Computational notebook: a nanobody against an SRPBCC family protein

The target was an SRPBCC family protein from Gammaproteobacteria, possibly a single domain of it. Proteins of this superfamily typically fold around a deep, largely hydrophobic pocket. The binder was a nanobody, a single antibody domain that contacts its target mainly through three loops, CDR1, CDR2 and CDR3. Both the structures and the binding outcomes below were computed, the outcomes being inferred from modelled complexes; nothing was measured.

Target sequence: MVTIEHAFLIPAEINNVFTYLANPANDAGWQLSCKHSELLDSTPRVGSKYEIGFSFIGREMSFKGEITHLVPNELYAFKVVEGPFHYTGTYRFKPHPEGTWIEWVFEAEPGSFFGVLPPALLEKM

Starting nanobody sequence: QVQLVESGGGLVQAGDSLRLSCAASGRTSIILQMAWFRQAPGKEREFVAAILEVLNIDYYADSVRGRFTISKDNAKNTVNLRMNSLKSEDTAIYYCAAAKKILLTHYYDKELYDYWGQGTQVTVSS

Structure prediction before any mutation:
């Protein structure tokens, strides 16, 4: 199990931040290595399926995932069980005097993968 | 493609105000973030300000915070930079930039912007 933790501040109101980030359909717009993303539901909800693709060092990898937790302004989590490797992700949202504090945890199962090289990928988020 | 055209530069005195405008044309629907950079003679192009409307975020370099204001006129697809209390250190060519991605934490990285204007000169004399 590979675990990556990252935290950062977004200088925006928590409702706006949560609404934008807690929707896999938006990932291609803000995740630098994400080439496509699509929600297979009309709106995000627990159990919603999505498709997402990343490009890393000229290799394109596609995944299918599912939203596992969606607690407004607090928690957004997902699991990916279809693709070159399996992983989970969790975003925790906290109010901050200057905006919204995000705590992100990424966990991937051991095995072959090159699309999640922690330092370079995290810095491009 | 996208074309960016800056305007509003000129010669002013320290303490003056100026308003720069950047008009975007072409396939502007692919633009998700716009910014201003500047380059003084002999220096690297540096970040000034960025606007991200979807999250209601305005980003500013520390050197201009409180003096400069970035805004967008959606009716004209124009991004403005109002520069108050200008200093001689603000003398530079000001460039408009646009990105096809939202740059949440890397908004200051010029390498991540996809489109650039020709620049407009701002000169602040003492």

Residues were numbered sequentially along each chain. The site joined target strand residues Phe8 and Ile10, helix residues Asn16, Tyr20, Ala28 and Gly29, and loop residues Pro11, Ala12, Trp30, Gln31, Leu32 and Cys34. It was mostly greasy, with exposed backbone around residues 28 to 34. In the starting model, binder CDR2 lay against Pro11, Ala12, Asn16 and Tyr20, while CDR3 covered the strands and the 28 to 34 stretch. CDR1 added Leu32 against target Gly29. This design was the first baseline, and each variant was built on the baseline of the moment.

1. The substitutions were Leu32→Thr in CDR1 with Leu55→Ile and Ile57→Trp in CDR2. In the baseline, Leu32 rested on target Gly29, Leu55 on Asn16 and Tyr20, and Ile57 on Pro11 and Ala12. Given these three substitutions, the variant was expected to fall short of the baseline in binding the target, and the baseline was kept. Thr32 lost its steady contact. Ile55 kept its neighbors, added Ala12 and formed a backbone hydrogen bond to Asn16, while the Trp57 side chain gained one to the backbone of Pro11. The lost greasy contact at 32 may have mattered, but the three effects could not be separated.

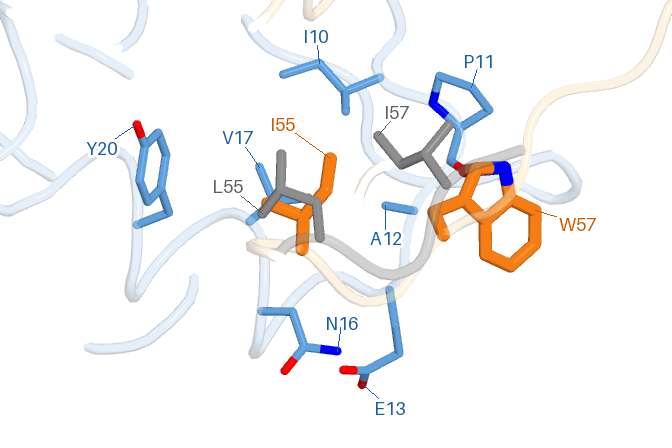
Leu55→Ile and Ile57→Trp in close-up, with the old side chains gray, the new ones orange and the target's residues blue, including Pro11, Ala12, Asn16 and Tyr20. Only one of the repeated predictions is pictured each time, with dashes for its possible hydrogen bonds; a bond that most other predictions lack is treated as absent in the text.

2. The substitution was Lys101→Leu in CDR3. The Lys101 side chain had hydrogen-bonded to the backbone of target Ala28, Gln31 and Cys34 while lying against Gln31 and Leu32. Provided Leu101 was present, the binder's hold on the target was predicted to loosen greatly, so the baseline stood. The model gave no reliable placement for the new interface. Leucine is similar in bulk but cannot form side-chain hydrogen bonds, which probably left those backbone groups unsatisfied.

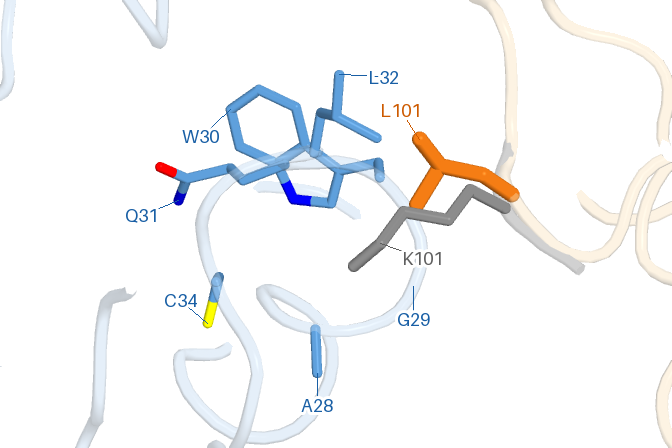
Lys101→Leu beside target Ala28, Gln31, Leu32 and Cys34.

3. The substitution was Leu55→Val in CDR2, where Leu55 had rested on target Asn16 and Tyr20. What was modelled here appeared to impair binding to the target severely, and the baseline was retained. No new contacts could be read with confidence. Valine is also greasy but shorter, so lost reach is a plausible reason, though the size of the predicted drop was striking for so small a change.

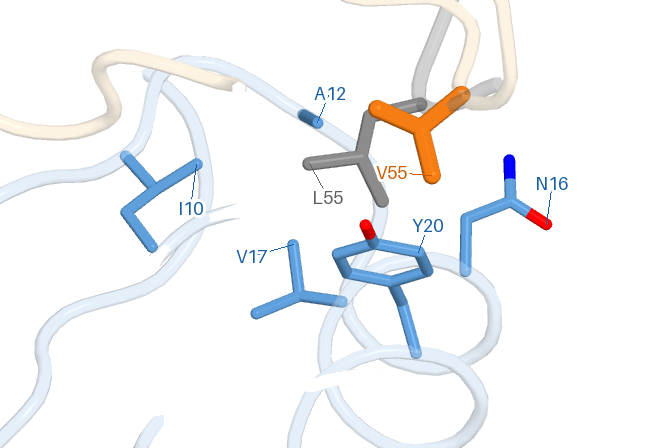
Leu55→Val near target Ala12, Asn16 and Tyr20.

4. The substitution was Lys101→Asp, at the CDR3 position whose lysine had bonded to the backbone of target Ala28, Gln31 and Cys34. Given Asp101, the variant was expected to fall far short of the baseline in binding the target, and it was not carried forward. Its pose was too uncertain to give contacts. Aspartate is shorter and reverses the charge, so it probably could not replace the lysine's hydrogen bonds.

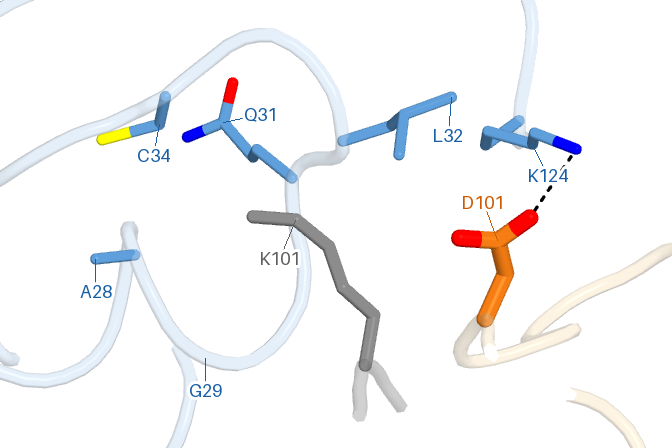
Lys101→Asp with target Ala28, Gln31, Leu32 and Cys34 drawn.

5. The substitution was Lys101→Thr, replacing the same lysine and its contacts with the 28 to 34 stretch. With Thr101 present, the binder's hold on the target was predicted to loosen greatly, leaving the baseline unchanged. Again the modelled interface was not dependable. Threonine can hydrogen-bond, but it is much shorter and uncharged, which suggests that polarity alone was not enough here.

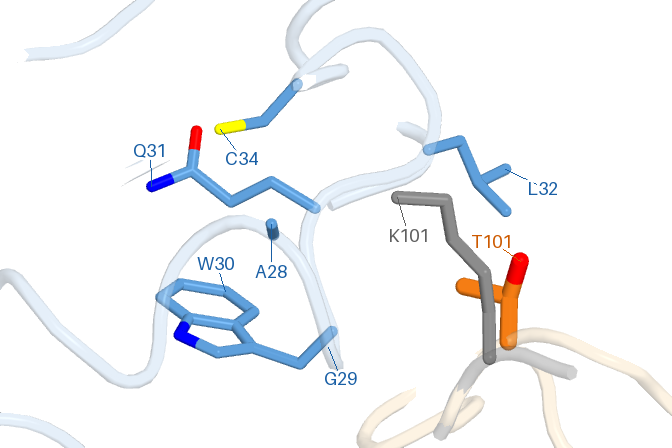
Lys101→Thr facing target Ala28, Gln31, Leu32 and Cys34.

6. The substitution was Thr105→Glu in CDR3. Thr105 had rested on target Phe8, and its side chain had hydrogen-bonded to the backbone of Met125. What was modelled in this case appeared to enhance binding to the target, and the variant became the new baseline. Glu105 hydrogen-bonded to His6 and lay against both His6 and Phe8, giving up the Met125 bond. The longer, acidic side chain probably suited a histidine partner.

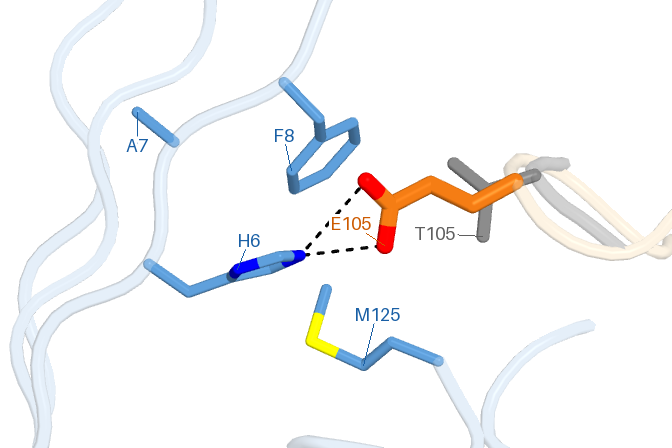
Thr105→Glu with target His6, Phe8 and Met125 drawn.

7. The substitution was Glu105→Asp, on the baseline in which Glu105 bonded to target His6 and rested on His6 and Phe8. Given Asp105, the variant was expected to fall far short of the baseline in binding the target, and Glu105 was kept. Only a marginal touch on Phe8 remained. Aspartate carries the same charge on a shorter side chain, so the likely fault was reach.

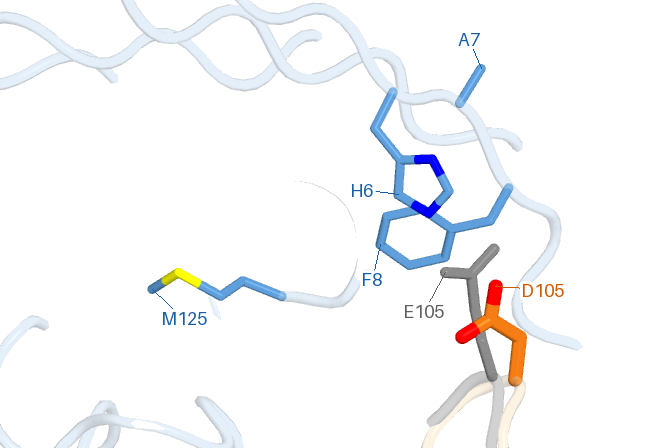
Glu105→Asp beside target His6 and Phe8.

8. The substitution was Leu55→Asp in CDR2, again replacing the leucine that rested on target Asn16 and Tyr20. Provided Asp55 was present, the binder's hold on the target was predicted to loosen greatly, and the baseline stayed in place. The model did not settle on a trustworthy pose. A short, charged side chain is a poor substitute for a greasy one against Tyr20, which probably contributed.

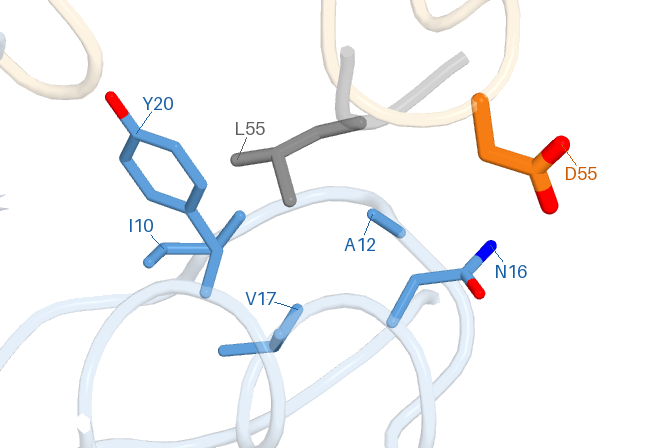
Leu55→Asp near target Asn16 and Tyr20, with the variant laid onto the earlier design's pose.

9. The substitution was Leu103→Gln in CDR3, where Leu103 had made only slight contact with target Leu32. What was modelled here appeared to impair binding to the target, though less drastically than the previous variant, and the baseline was retained. Gln103 had no steady contact, while Lys101 gained packing against Gly29. Replacing a greasy side chain with a polar one near Leu32 may have cost something, but the contacts explained the result only weakly.

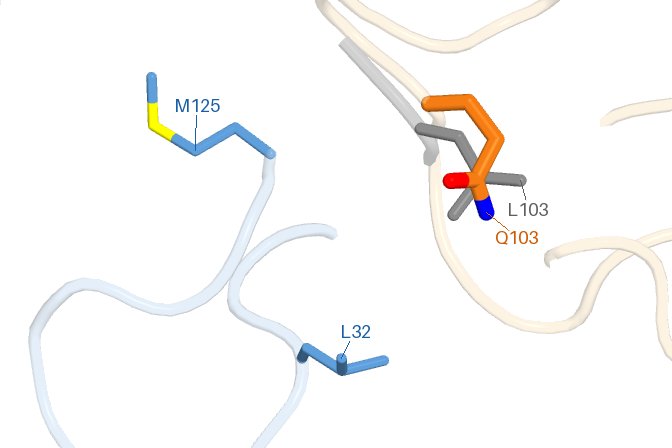
Leu103→Gln with target Leu32 and Met125 drawn.

10. The substitution was Leu104→Phe in CDR3, where Leu104 had packed against target Ile10 and Trp30. Given Phe104, the variant was expected to surpass the baseline in binding the target, and it became the new baseline. Phe104 kept both neighbors and also reached Tyr20 and Leu21. A larger, aromatic side chain probably filled this greasy patch better.

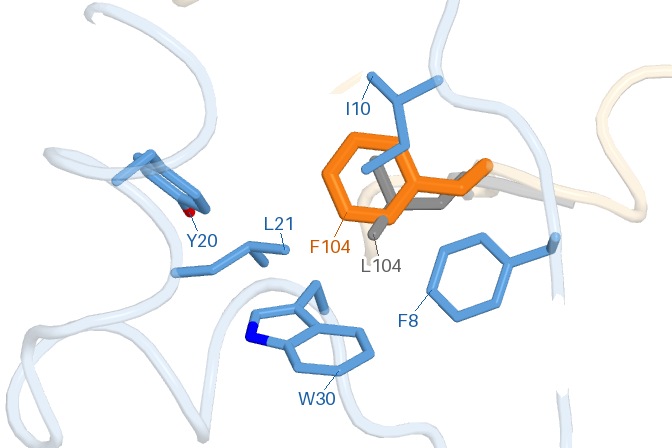
Leu104→Phe among target Ile10, Tyr20, Leu21 and Trp30.

11. The substitution was Val54→Leu in CDR2, where Val54 rested on target Tyr20. With Leu54 present, the binder's hold on the target was predicted to stay about the same, and the baseline was left as it was. Leu54 rested on Tyr20 too. Both side chains are greasy, which probably explains why they were interchangeable.

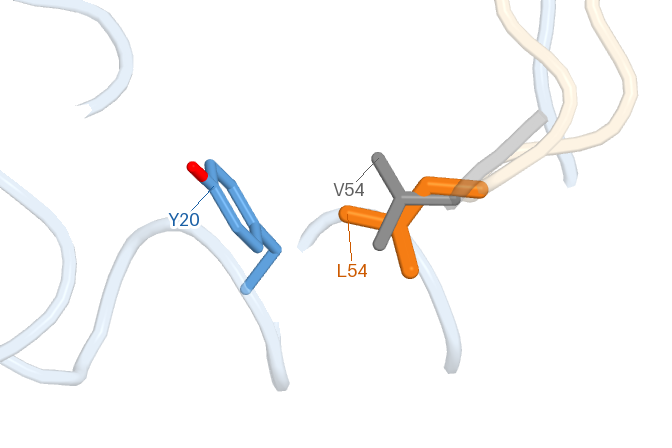
Val54→Leu against target Tyr20.

12. The substitution was Asp109→Ile, late in CDR3, where Asp109 had no steady contact with the target. What was modelled in this case appeared to leave binding to the target essentially unaffected, so the baseline did not change. Ile109 made no steady contact either, consistent with a position outside the interface.

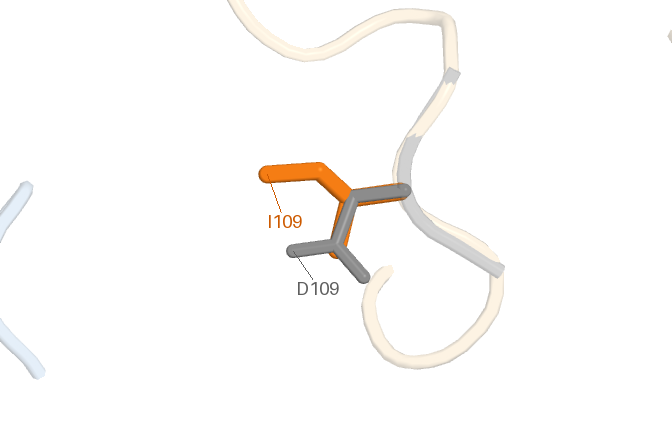
Asp109→Ile, with no target residue close enough to be drawn.

13. The substitutions were Val54→Ser and Leu55→Asn in CDR2 with Leu103→His in CDR3. In the baseline, Val54 rested on target Tyr20, Leu55 on Asn16, and Leu103 only grazed Leu32. Given all three, the variant was expected to fall far short of the baseline in binding the target, and none was carried forward. Ser54 kept a faint touch on Tyr20, Asn55 had no steady contact, and His103 still grazed Leu32. Lys101 also lost its packing on Gln31. Less greasy contact from CDR2 was a likely factor, but the shares were not separable.

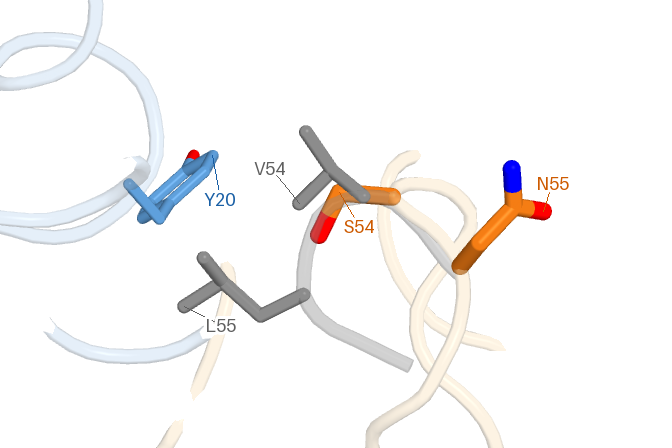
Val54→Ser and Leu55→Asn near target Tyr20, with the old binder laid onto the new pose.

14. The substitution was Leu55→Gln alone, replacing the CDR2 leucine that rested on target Asn16. Provided Gln55 was present, the binder's hold on the target was predicted to loosen greatly, and Leu55 was kept. Gln55 had no steady contact. Glutamine is not short, so its polarity was the more likely problem here.

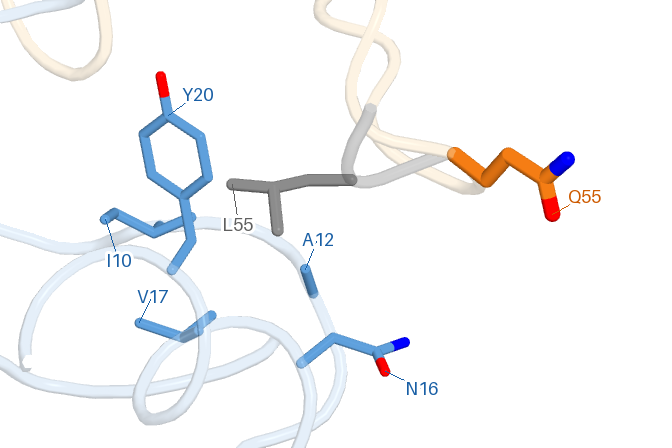
Leu55→Gln with target Ala12, Asn16 and Tyr20 drawn.

15. The substitution was Lys110→Pro in CDR3, where Lys110 had no steady contact with the target. What was modelled here appeared to leave binding to the target about as it was, and the baseline was retained. Pro110 made no steady contact either, so the position seemed to lie outside the interface.

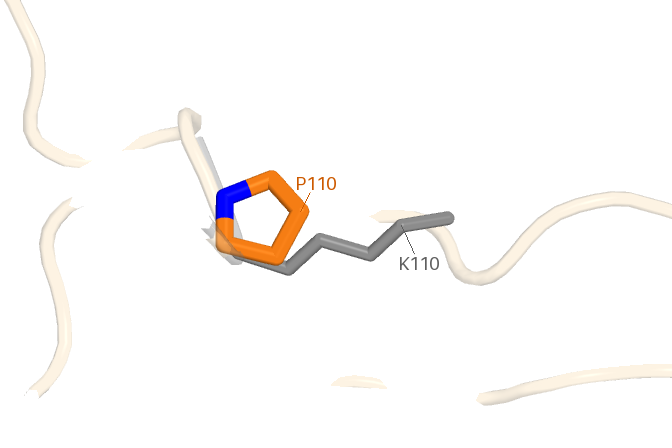
Lys110→Pro, with no target residue close enough to be drawn.

16. The substitution was Lys101→Asn in CDR3. Lys101 still bonded to the backbone of target Ala28, Gln31 and Cys34 and lay against Gln31 and Leu32. Given Asn101, the variant was expected to fall short of the baseline in binding the target, and the lysine stayed. The Asn101 side chain bonded to the backbone of Ala28 and Gly29 and packed on Leu32, but lost Gln31 and Cys34. The shorter side chain probably replaced only part of the lysine's role.

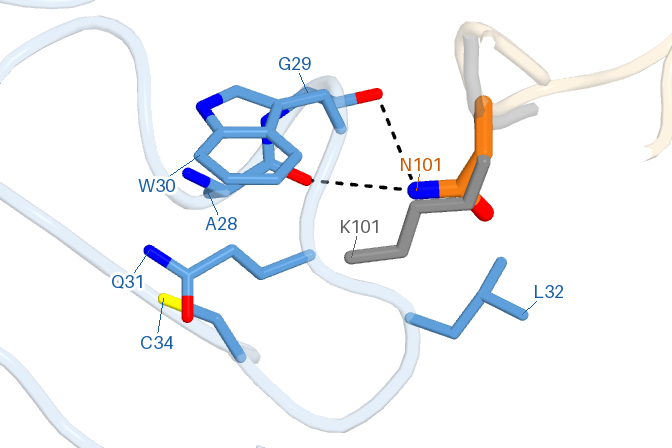
Lys101→Asn beside target Ala28, Gly29, Gln31, Leu32 and Cys34.

17. The substitutions were Leu52→Val and Val54→Leu in CDR2 with His106→Ser in CDR3. In the baseline, Val54 rested on target Tyr20, while Leu52 and His106 had no steady contact. With all three present, the binder's hold on the target was predicted to tighten, and the variant became the new baseline. Leu54 stayed on Tyr20, Ser106 grazed Leu32, Lys101 gained Gly29 and Leu112 gained Leu32. Against that, Ile102 lost Trp30 and Phe104 lost Tyr20. Since Val54→Leu alone had changed little, the gain probably depended on the other substitutions or on the combination; the contacts did not settle which.

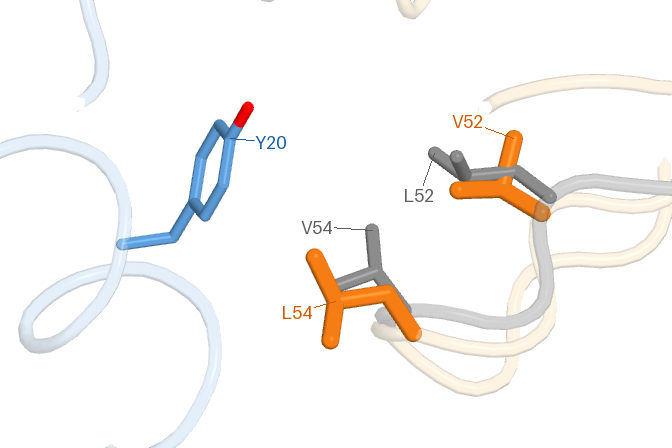
Leu52→Val and Val54→Leu near target Tyr20.

The overall best was this last baseline, which carried Leu52→Val, Val54→Leu, Leu104→Phe, Thr105→Glu and His106→Ser. It was predicted to bind far better than the starting design, through a confidently modelled interface.

Final nanobody sequence: QVQLVESGGGLVQAGDSLRLSCAASGRTSIILQMAWFRQAPGKEREFVAAIVELLNIDYYADSVRGRFTISKDNAKNTVNLRMNSLKSEDTAIYYCAAAKKILFESYYDKELYDYWGQGTQVTVSS

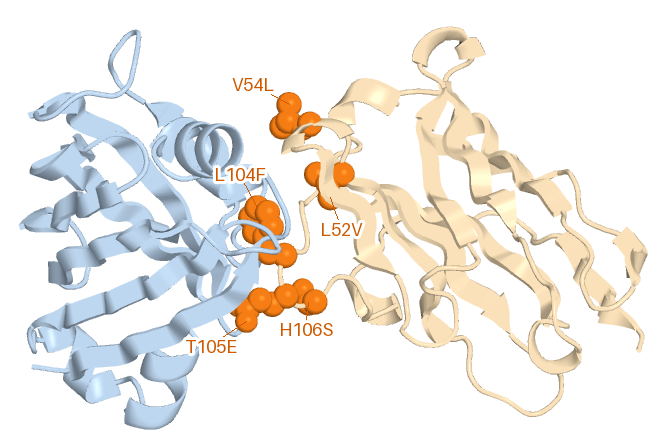
The whole final complex, with the target pale blue, the binder pale orange and the side chains that differ from the start shown as orange spheres.

What this target wants from a binder

The predictions favored a greasy surface held in place by a few well-placed polar contacts. At binder position 101, they favored lysine, long and positively charged, against the target backbone at Ala28, Gln31 and Cys34. Asparagine was the least damaging replacement, while leucine, aspartate and threonine were all predicted to be much worse. At 55, leucine was favored beside Asn16 and Tyr20. Valine, aspartate and glutamine each looked very costly alone; isoleucine and asparagine appeared only in losing combinations, so their own effects remain uncertain.

At 104, phenylalanine was favored over leucine against Ile10, Leu21 and Trp30. At 105, glutamate was favored over both threonine and the shorter aspartate, with His6 and Phe8 as its partners. Position 54 accepted valine or leucine against Tyr20; serine was tried only alongside other changes. At 103, leucine was favored over glutamine despite its slight contact, and histidine was never isolated.

Leu32 on Gly29 and Ile57 on Pro11 and Ala12 persisted in the final model, but their replacements were tested only together. The benefit of Val52 and Ser106 likewise could not be divided. Positions 109 and 110 appeared free to vary, at least for the single changes tried. The predictions therefore advise against shortening or neutralizing Lys101, shortening Glu105, or placing a polar or shorter side chain at 55.